Interviewer: The target is the bacterial small ribosomal subunit protein bS16: MAVKLRLTRMGAKKKPFYRIVAIDSRQPRDGKYIDLIGTYNPISQPKEIKIDHEKAKEWLSKGAQPSDRVRFLFEKEGILEPTVRQKTNNAATEESVANETETAAKEE

The starting binder is a nanobody, numbered sequentially along its chain: EVQLVESGGGVVQPGGSLRLSCAASGFTFENYLMYWYRQAAGIERELIASIFFLDLTLYVKSVKGRFTISRDNSENTMYLQMNSLRAEDTGLYYCAKALRADDDDYPSSSERYLYWGQGTLVTVSS

Here is the predicted structure of the unmutated complex.
Amino acid sequence: MAVKLRLTRMGAKKKPFYRIVAIDSRQPRDGKYIDLIGTYNPISQPKEIKIDHEKAKEWLSKGAQPSDRVRFLFEKEGILEPTVRQKTNNAATEESVANETETAAKEE
Amino acid sequence: EVQLVESGGGVVQPGGSLRLSCAASGFTFENYLMYWYRQAAGIERELIASIFFLDLTLYVKSVKGRFTISRDNSENTMYLQMNSLRAEDTGLYYCAKALRADDDDYPSSSERYLYWGQGTLVTVSS
Repeated sequence: MAVKLRLTRMGAKKKPFYRIVAIDSRQPRDGKYIDLIGTYNPISQPKEIKIDHEKAKEWLSKGAQPSDRVRFLFEKEGILEPTVRQKTNNAATEESVANETETAAKEE
Repeated sequence: EVQLVESGGGVVQPGGSLRLSCAASGFTFENYLMYWYRQAAGIERELIASIFFLDLTLYVKSVKGRFTISRDNSENTMYLQMNSLRAEDTGLYYCAKALRADDDDYPSSSERYLYWGQGTLVTVSS
């Protein structure tokens, strides 16, 4: 069972407010979730992020996969370190072997 | 087709200011995490600032208080206002876009998969 960490919008239709929740990867619908990890209020001044750091780290240690949006909030709050170093190759999802193959093809 | 075109780089004296622009096309700009990176000669690209949907921002220590990231979703353009520039700010400045906009992007590592612009050169001359 793969647990995912994602944002879900609370029911206020004209006021965005988000929960950070753990969900079963097989049930990505409605507000049914395993655990509540925190909240994000984008309309407060300043914008308010409330995260239970211990819960967040525990879920991560169990292999829960944060969405890109949750990862940003965790980085903002110091739960994860921002990725500072980046390769120049956007398609470098494969290993450097693919890049070497492409270079060899160029030489032909 | 995703395109990111940076502009606004140039030569400026220490203490000066520059405003960089990143013109984006080929995607719905407002829903994406967007980033500014910079690269000094001989080192890897360094994250300096990012902007989240609904405009929550994150800055690294070296630029916090001096740089301001912003965007104009109607123009599909992200900006970096750079103030109090120093010699160590010299480098190529790149904008970058997250691979996906929605909350279904679950990267398996801490590294991000990014689309990159071509870069704009900033030189802070002494």

Where do they meet?

Designer: The binder's CDR2 lies against a target helix carrying D68, R69, F72 and K76, and reaches the target's Y18 and Y40. CDR3 runs near target residues 65 to 71, while the framework meets the target's loop at V84 to K87. All structures here, and all verdicts on whether binding rises, falls or holds, are computed rather than measured.

Interviewer: The first step is R to A at position 112. What does that do?

Designer: This CDR3 arginine forms a salt bridge with the target's E75. Without it, predicted affinity is about the same, so the template, our best design so far, stays. Alanine grazes the target's Q86, and in the shifted pose binder D102 pairs with target R69, which may compensate.

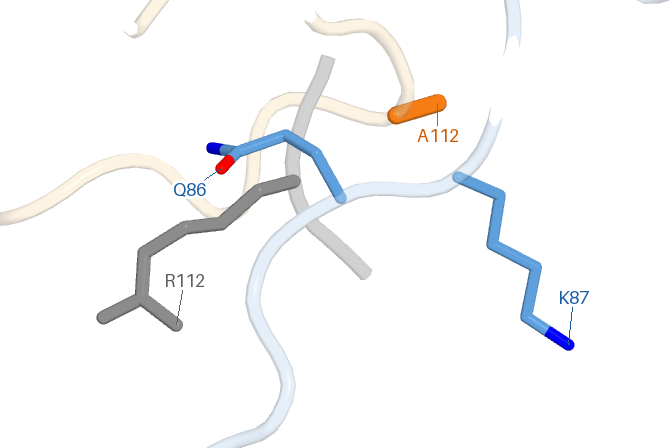
R to A at position 112, with the old binder overlaid on the new pose, shows the old side chain in gray, the new in orange, and target Q86 and K87 in blue. Dashes in these pictures mark polar contacts in a single prediction; the discussion ignores those that don't recur across predictions.

Interviewer: And P to A at position 107?

Designer: The CDR3 proline brushes the target's P66, D68 and R71. Computed binding holds steady, and the mutation is not kept. Alanine makes no lasting contact, so the ring's light touches seem dispensable.

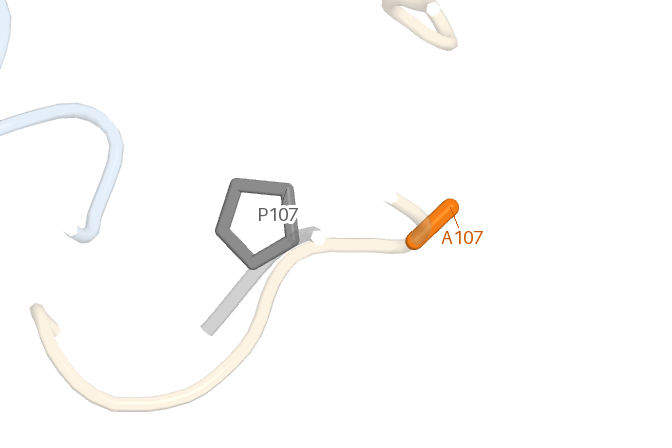
P to A at position 107 is shown with the old binder overlaid on the new pose.

Interviewer: What about L to Y at position 54 with S to A at position 108?

Designer: In CDR2, L54 rests against the target's P16 and P42, with a backbone hydrogen bond to K47. In CDR3, S108 skims the target's Q65. Predicted affinity increases, and this becomes the template. Tyrosine keeps leucine's contacts and adds the target's Y18, while alanine still skims Q65. The added aromatic packing may help, but the pose shifts and neither mutation is tested alone.

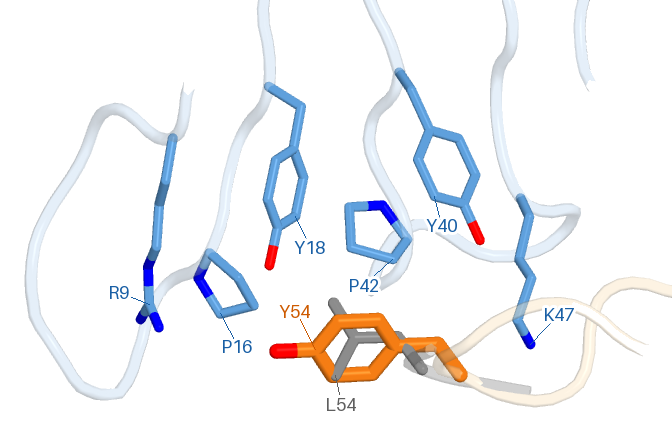
L to Y at position 54 appears among target P16, Y18, P42 and K47.

Interviewer: How does S to P at position 110 fare?

Designer: That CDR3 serine only grazes the target's R71. The modelled interface improves, and proline joins the template. It has no steady contact itself, but binder A108 now makes a backbone hydrogen bond with target P66 and leans on R71. Proline restricts the backbone and may favor a loop shape that fits.

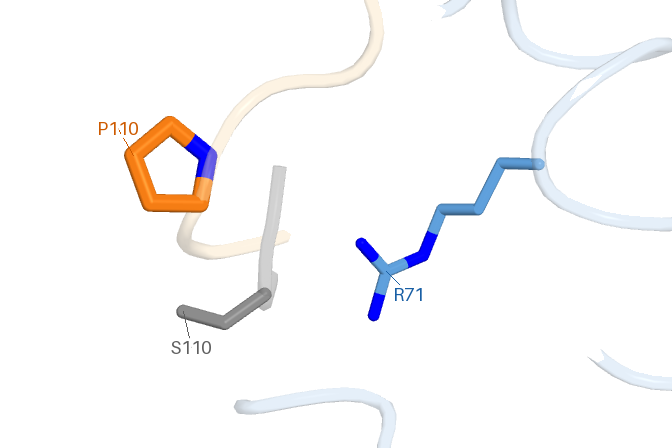
S to P at position 110 is drawn with target R71.

Interviewer: Take F to Q at position 53.

Designer: This CDR2 ring sits against the target's L7, Y40, R69 and L73. Computed binding goes down, so phenylalanine stays. Glutamine hydrogen-bonds to R69 but loses the packing, apparently a poor trade in a largely nonpolar patch.

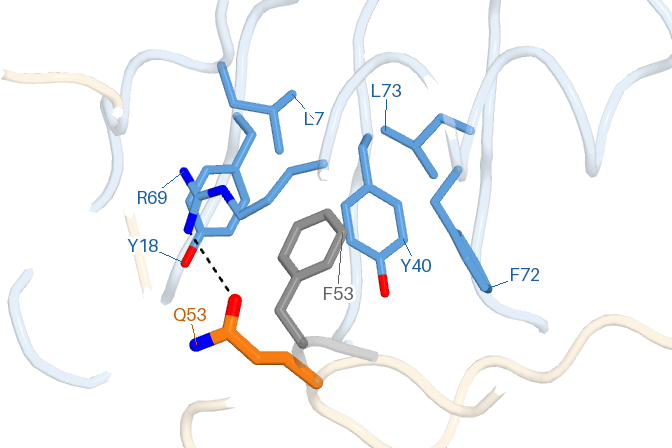
F to Q at position 53 appears among target L7, Y40, R69 and L73.

Interviewer: What happens with T to L at position 57?

Designer: T57, also in CDR2, bonds through its backbone to the target's K76. The variant is far less likely to bind, by the model, and is dropped. No reliable pose emerges. Threonine's branched, polar side chain may support the local backbone shape, but that is a guess.

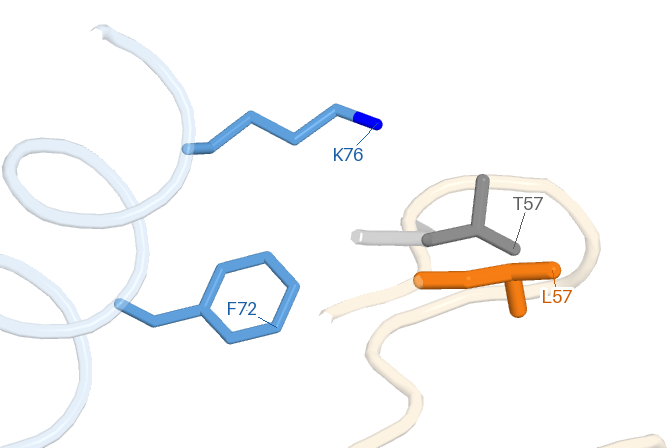
T to L at position 57 is shown with target F72 and K76.

Interviewer: And Y to V at position 35?

Designer: This CDR1 tyrosine has no steady target contact. Even so, predicted affinity decreases sharply, and the template stands. The variant cannot be placed with confidence. Contacts do not explain this, though the ring may brace the nanobody's own binding face.

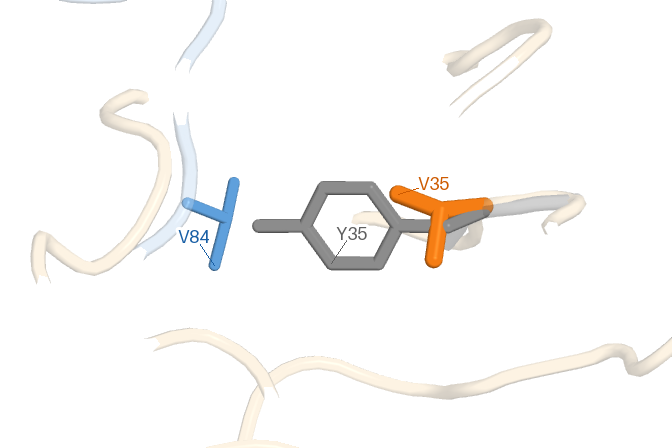
Y to V at position 35 is overlaid on the earlier pose, near target V84.

Interviewer: What does Y to R at position 106 do?

Designer: The CDR3 tyrosine lightly touches the target's P66, S67 and D68. The variant is a better predicted binder and becomes the template. Arginine only brushes S67 and D68, with no salt bridge. As the pose shifts, binder Y37 packs against target Q86, binder L47 meets target V84, and binder S109 bonds through its backbone to target R71. The benefit therefore looks indirect.

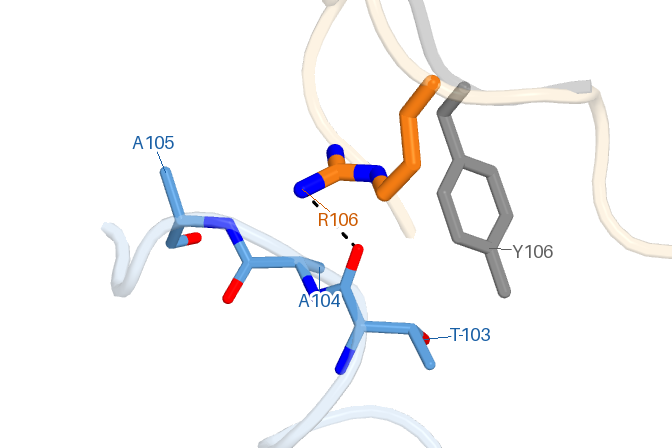
Y to R at position 106 is drawn with target T103, A104 and A105.

Interviewer: How about Y to H at position 32 with Y to R at position 113?

Designer: Y32 in CDR1 has no stable target contact, and Y113 in CDR3 skims the target's N90 and S96. Computed binding goes down steeply, and neither is kept. Histidine finds no partner, while arginine bonds to the backbone of target T101. CDR2 contacts rearrange, and binder Y54 loses a hydrogen bond to target Y18. Either mutation could be responsible.

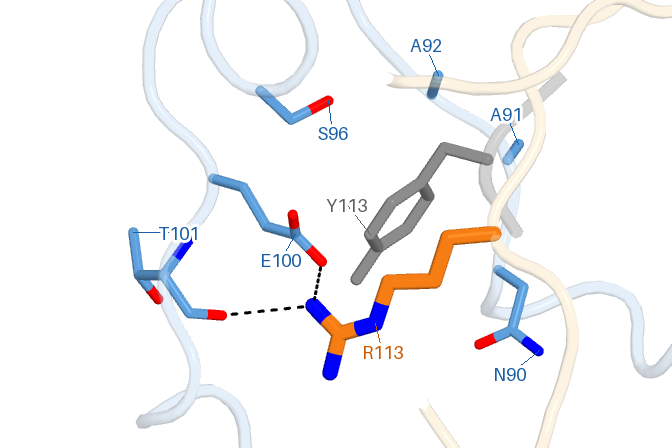
Y to R at position 113 appears with target N90, S96, E100 and T101.

Interviewer: And A to S at position 98?

Designer: This alanine, early in CDR3, makes no lasting target contact. The modelled interface deteriorates, so it stays alanine. Serine makes none either, and binder L56 even gains contact with target K47. The contacts leave the decline unexplained.

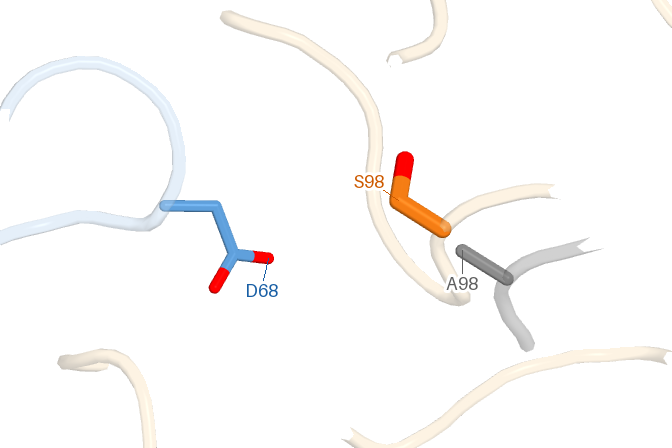
A to S at position 98 is shown with target D68.

Interviewer: What comes of L to Y at position 33?

Designer: This CDR1 leucine lies against the target's F72. Tyrosine makes a far poorer predicted binder and is set aside. There is no trustworthy pose to inspect, but the position may need leucine's particular shape.

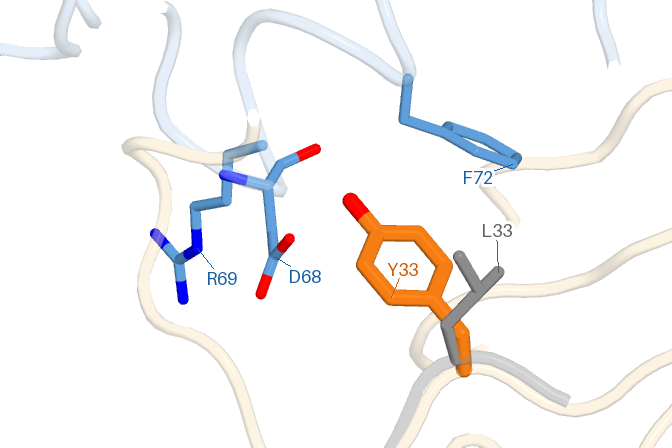
L to Y at position 33 is overlaid on the earlier pose, beside target D68, R69 and F72.

Interviewer: Consider F to Y at position 53 with S to D at position 109.

Designer: F53 contacts the target's L7, Y40, R69 and L73, while S109 hydrogen-bonds to the target's R71 and E100. Predicted affinity decreases greatly, and the template is unchanged. In a shifted pose, tyrosine meets the target's Y18 and R69 and bonds through its backbone to Y40, but leaves L7 and L73. Aspartate loses both of serine's bonds. The added hydroxyl may suit the nonpolar patch poorly, or E100 may repel aspartate; this step cannot separate the two.

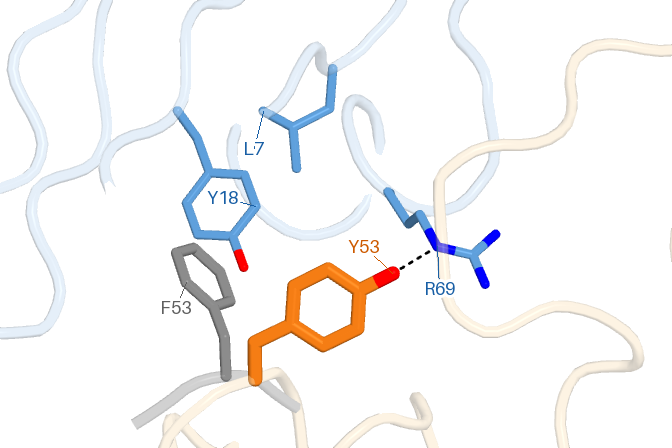
F to Y at position 53, with the old binder overlaid on the new pose, appears beside target L7, Y18 and R69.

Interviewer: What about F to R at position 52 with R to H at position 106?

Designer: F52 in CDR2 presses against the target's D68, R69 and F72, and R106 grazes the target's S67 and D68. By the model, this pair is much less likely to bind, and it is discarded. No dependable pose results. Replacing a ring with a positive charge beside target R69 is a plausible cause, though histidine may contribute.

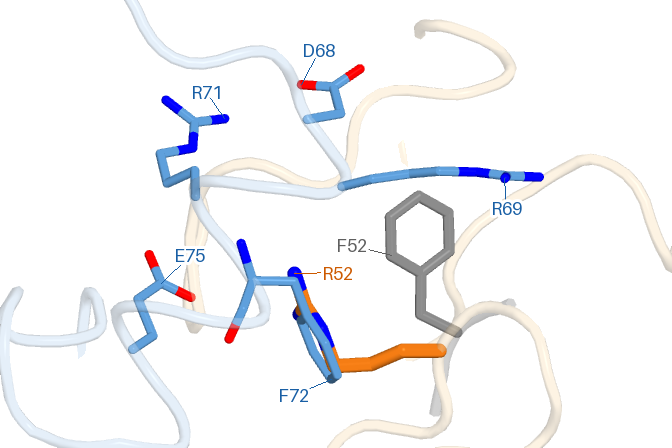
F to R at position 52 is overlaid on the earlier pose, near target D68, R69 and F72.

Interviewer: And R to L at position 100?

Designer: This CDR3 arginine has no steady partner on the target. Computed binding is essentially level, so the template stays. Leucine packs against the target's E94 and V97, but binder D104 loses contact with target R69. The gains and losses may cancel.

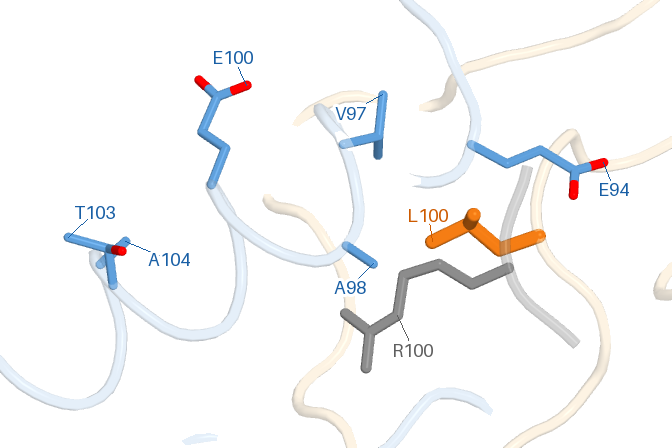
R to L at position 100 is drawn with target E94, V97 and E100.

Interviewer: How do L to V at position 58 and Y to M at position 113 fare together?

Designer: L58 in CDR2 spans the target's F72, E75, K76 and P82, and Y113 skims the target's N90 and S96. The modelled interface deteriorates badly, and both are dropped. The shorter valine loses E75 and P82, while methionine picks up the target's A92 and V97. Lost reach may matter, but both steps that replace Y113 fare poorly, so that tyrosine could count too.

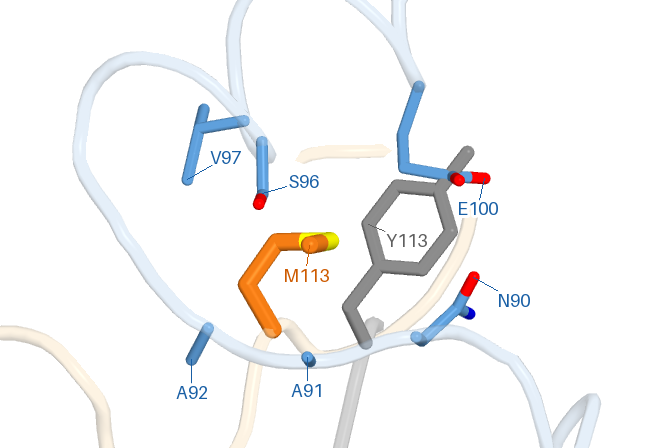
Y to M at position 113 appears among target N90, A92, S96 and V97.

Interviewer: What does T to N at position 28 do?

Designer: This CDR1 threonine makes no sustained target contact. Predicted affinity hardly moves, and the template is retained. Asparagine makes none either, as might be expected of a polar swap outside the interface.

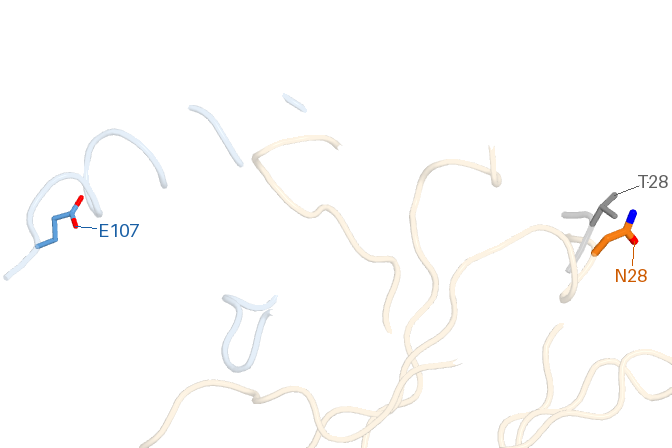
T to N at position 28 is shown with target E107.

Interviewer: And L to V at position 33?

Designer: This is again the leucine against the target's F72. Computed binding goes down sharply, so leucine stays. No convincing pose is found. Since both the larger tyrosine and the smaller valine do badly, the likely requirement is a close fit, beyond hydrophobicity alone.

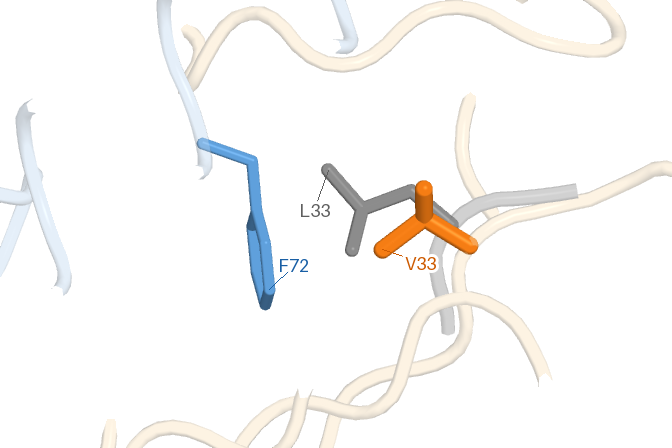
L to V at position 33 is overlaid on the earlier pose, beside target F72.

Interviewer: Which design comes out best?

Designer: The template carrying Y54, R106, A108 and P110 is a far better predicted binder than the start, though confidence in its interface is moderate. Its sequence is: EVQLVESGGGVVQPGGSLRLSCAASGFTFENYLMYWYRQAAGIERELIASIFFYDLTLYVKSVKGRFTISRDNSENTMYLQMNSLRAEDTGLYYCAKALRADDDDRPASPERYLYWGQGTLVTVSS

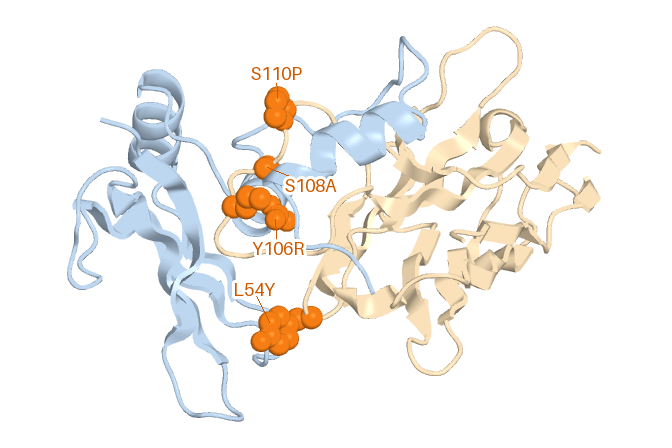
The whole complex shows the target in pale blue and the binder in pale orange, with side chains that differ from the start as orange spheres.

Interviewer: So what does this target want from a binder?

Designer: The predictions favor a closely fitted hydrophobic surface around the target's F72, built from binder L33, F52, L56 and L58, with F53 reaching the target's L7 and L73. Single mutations support leucine at 33 and phenylalanine at 53. The case for F52, L58 and a tyrosine at 54 rests on paired mutations.

In CDR3, the predictions favor arginine at 106 and proline at 110, apparently for how they settle the binder, with the backbone at 108 and 109 bonding to the target's P66 and R71. Binder positions 28, 100, 107 and 112 tolerate the substitutions tried. The predictions argue against making the hydrophobic patch more polar or resizing its leucines. They also favor keeping binder Y35, T57 and A98, since a side chain can matter without packing against the target at all.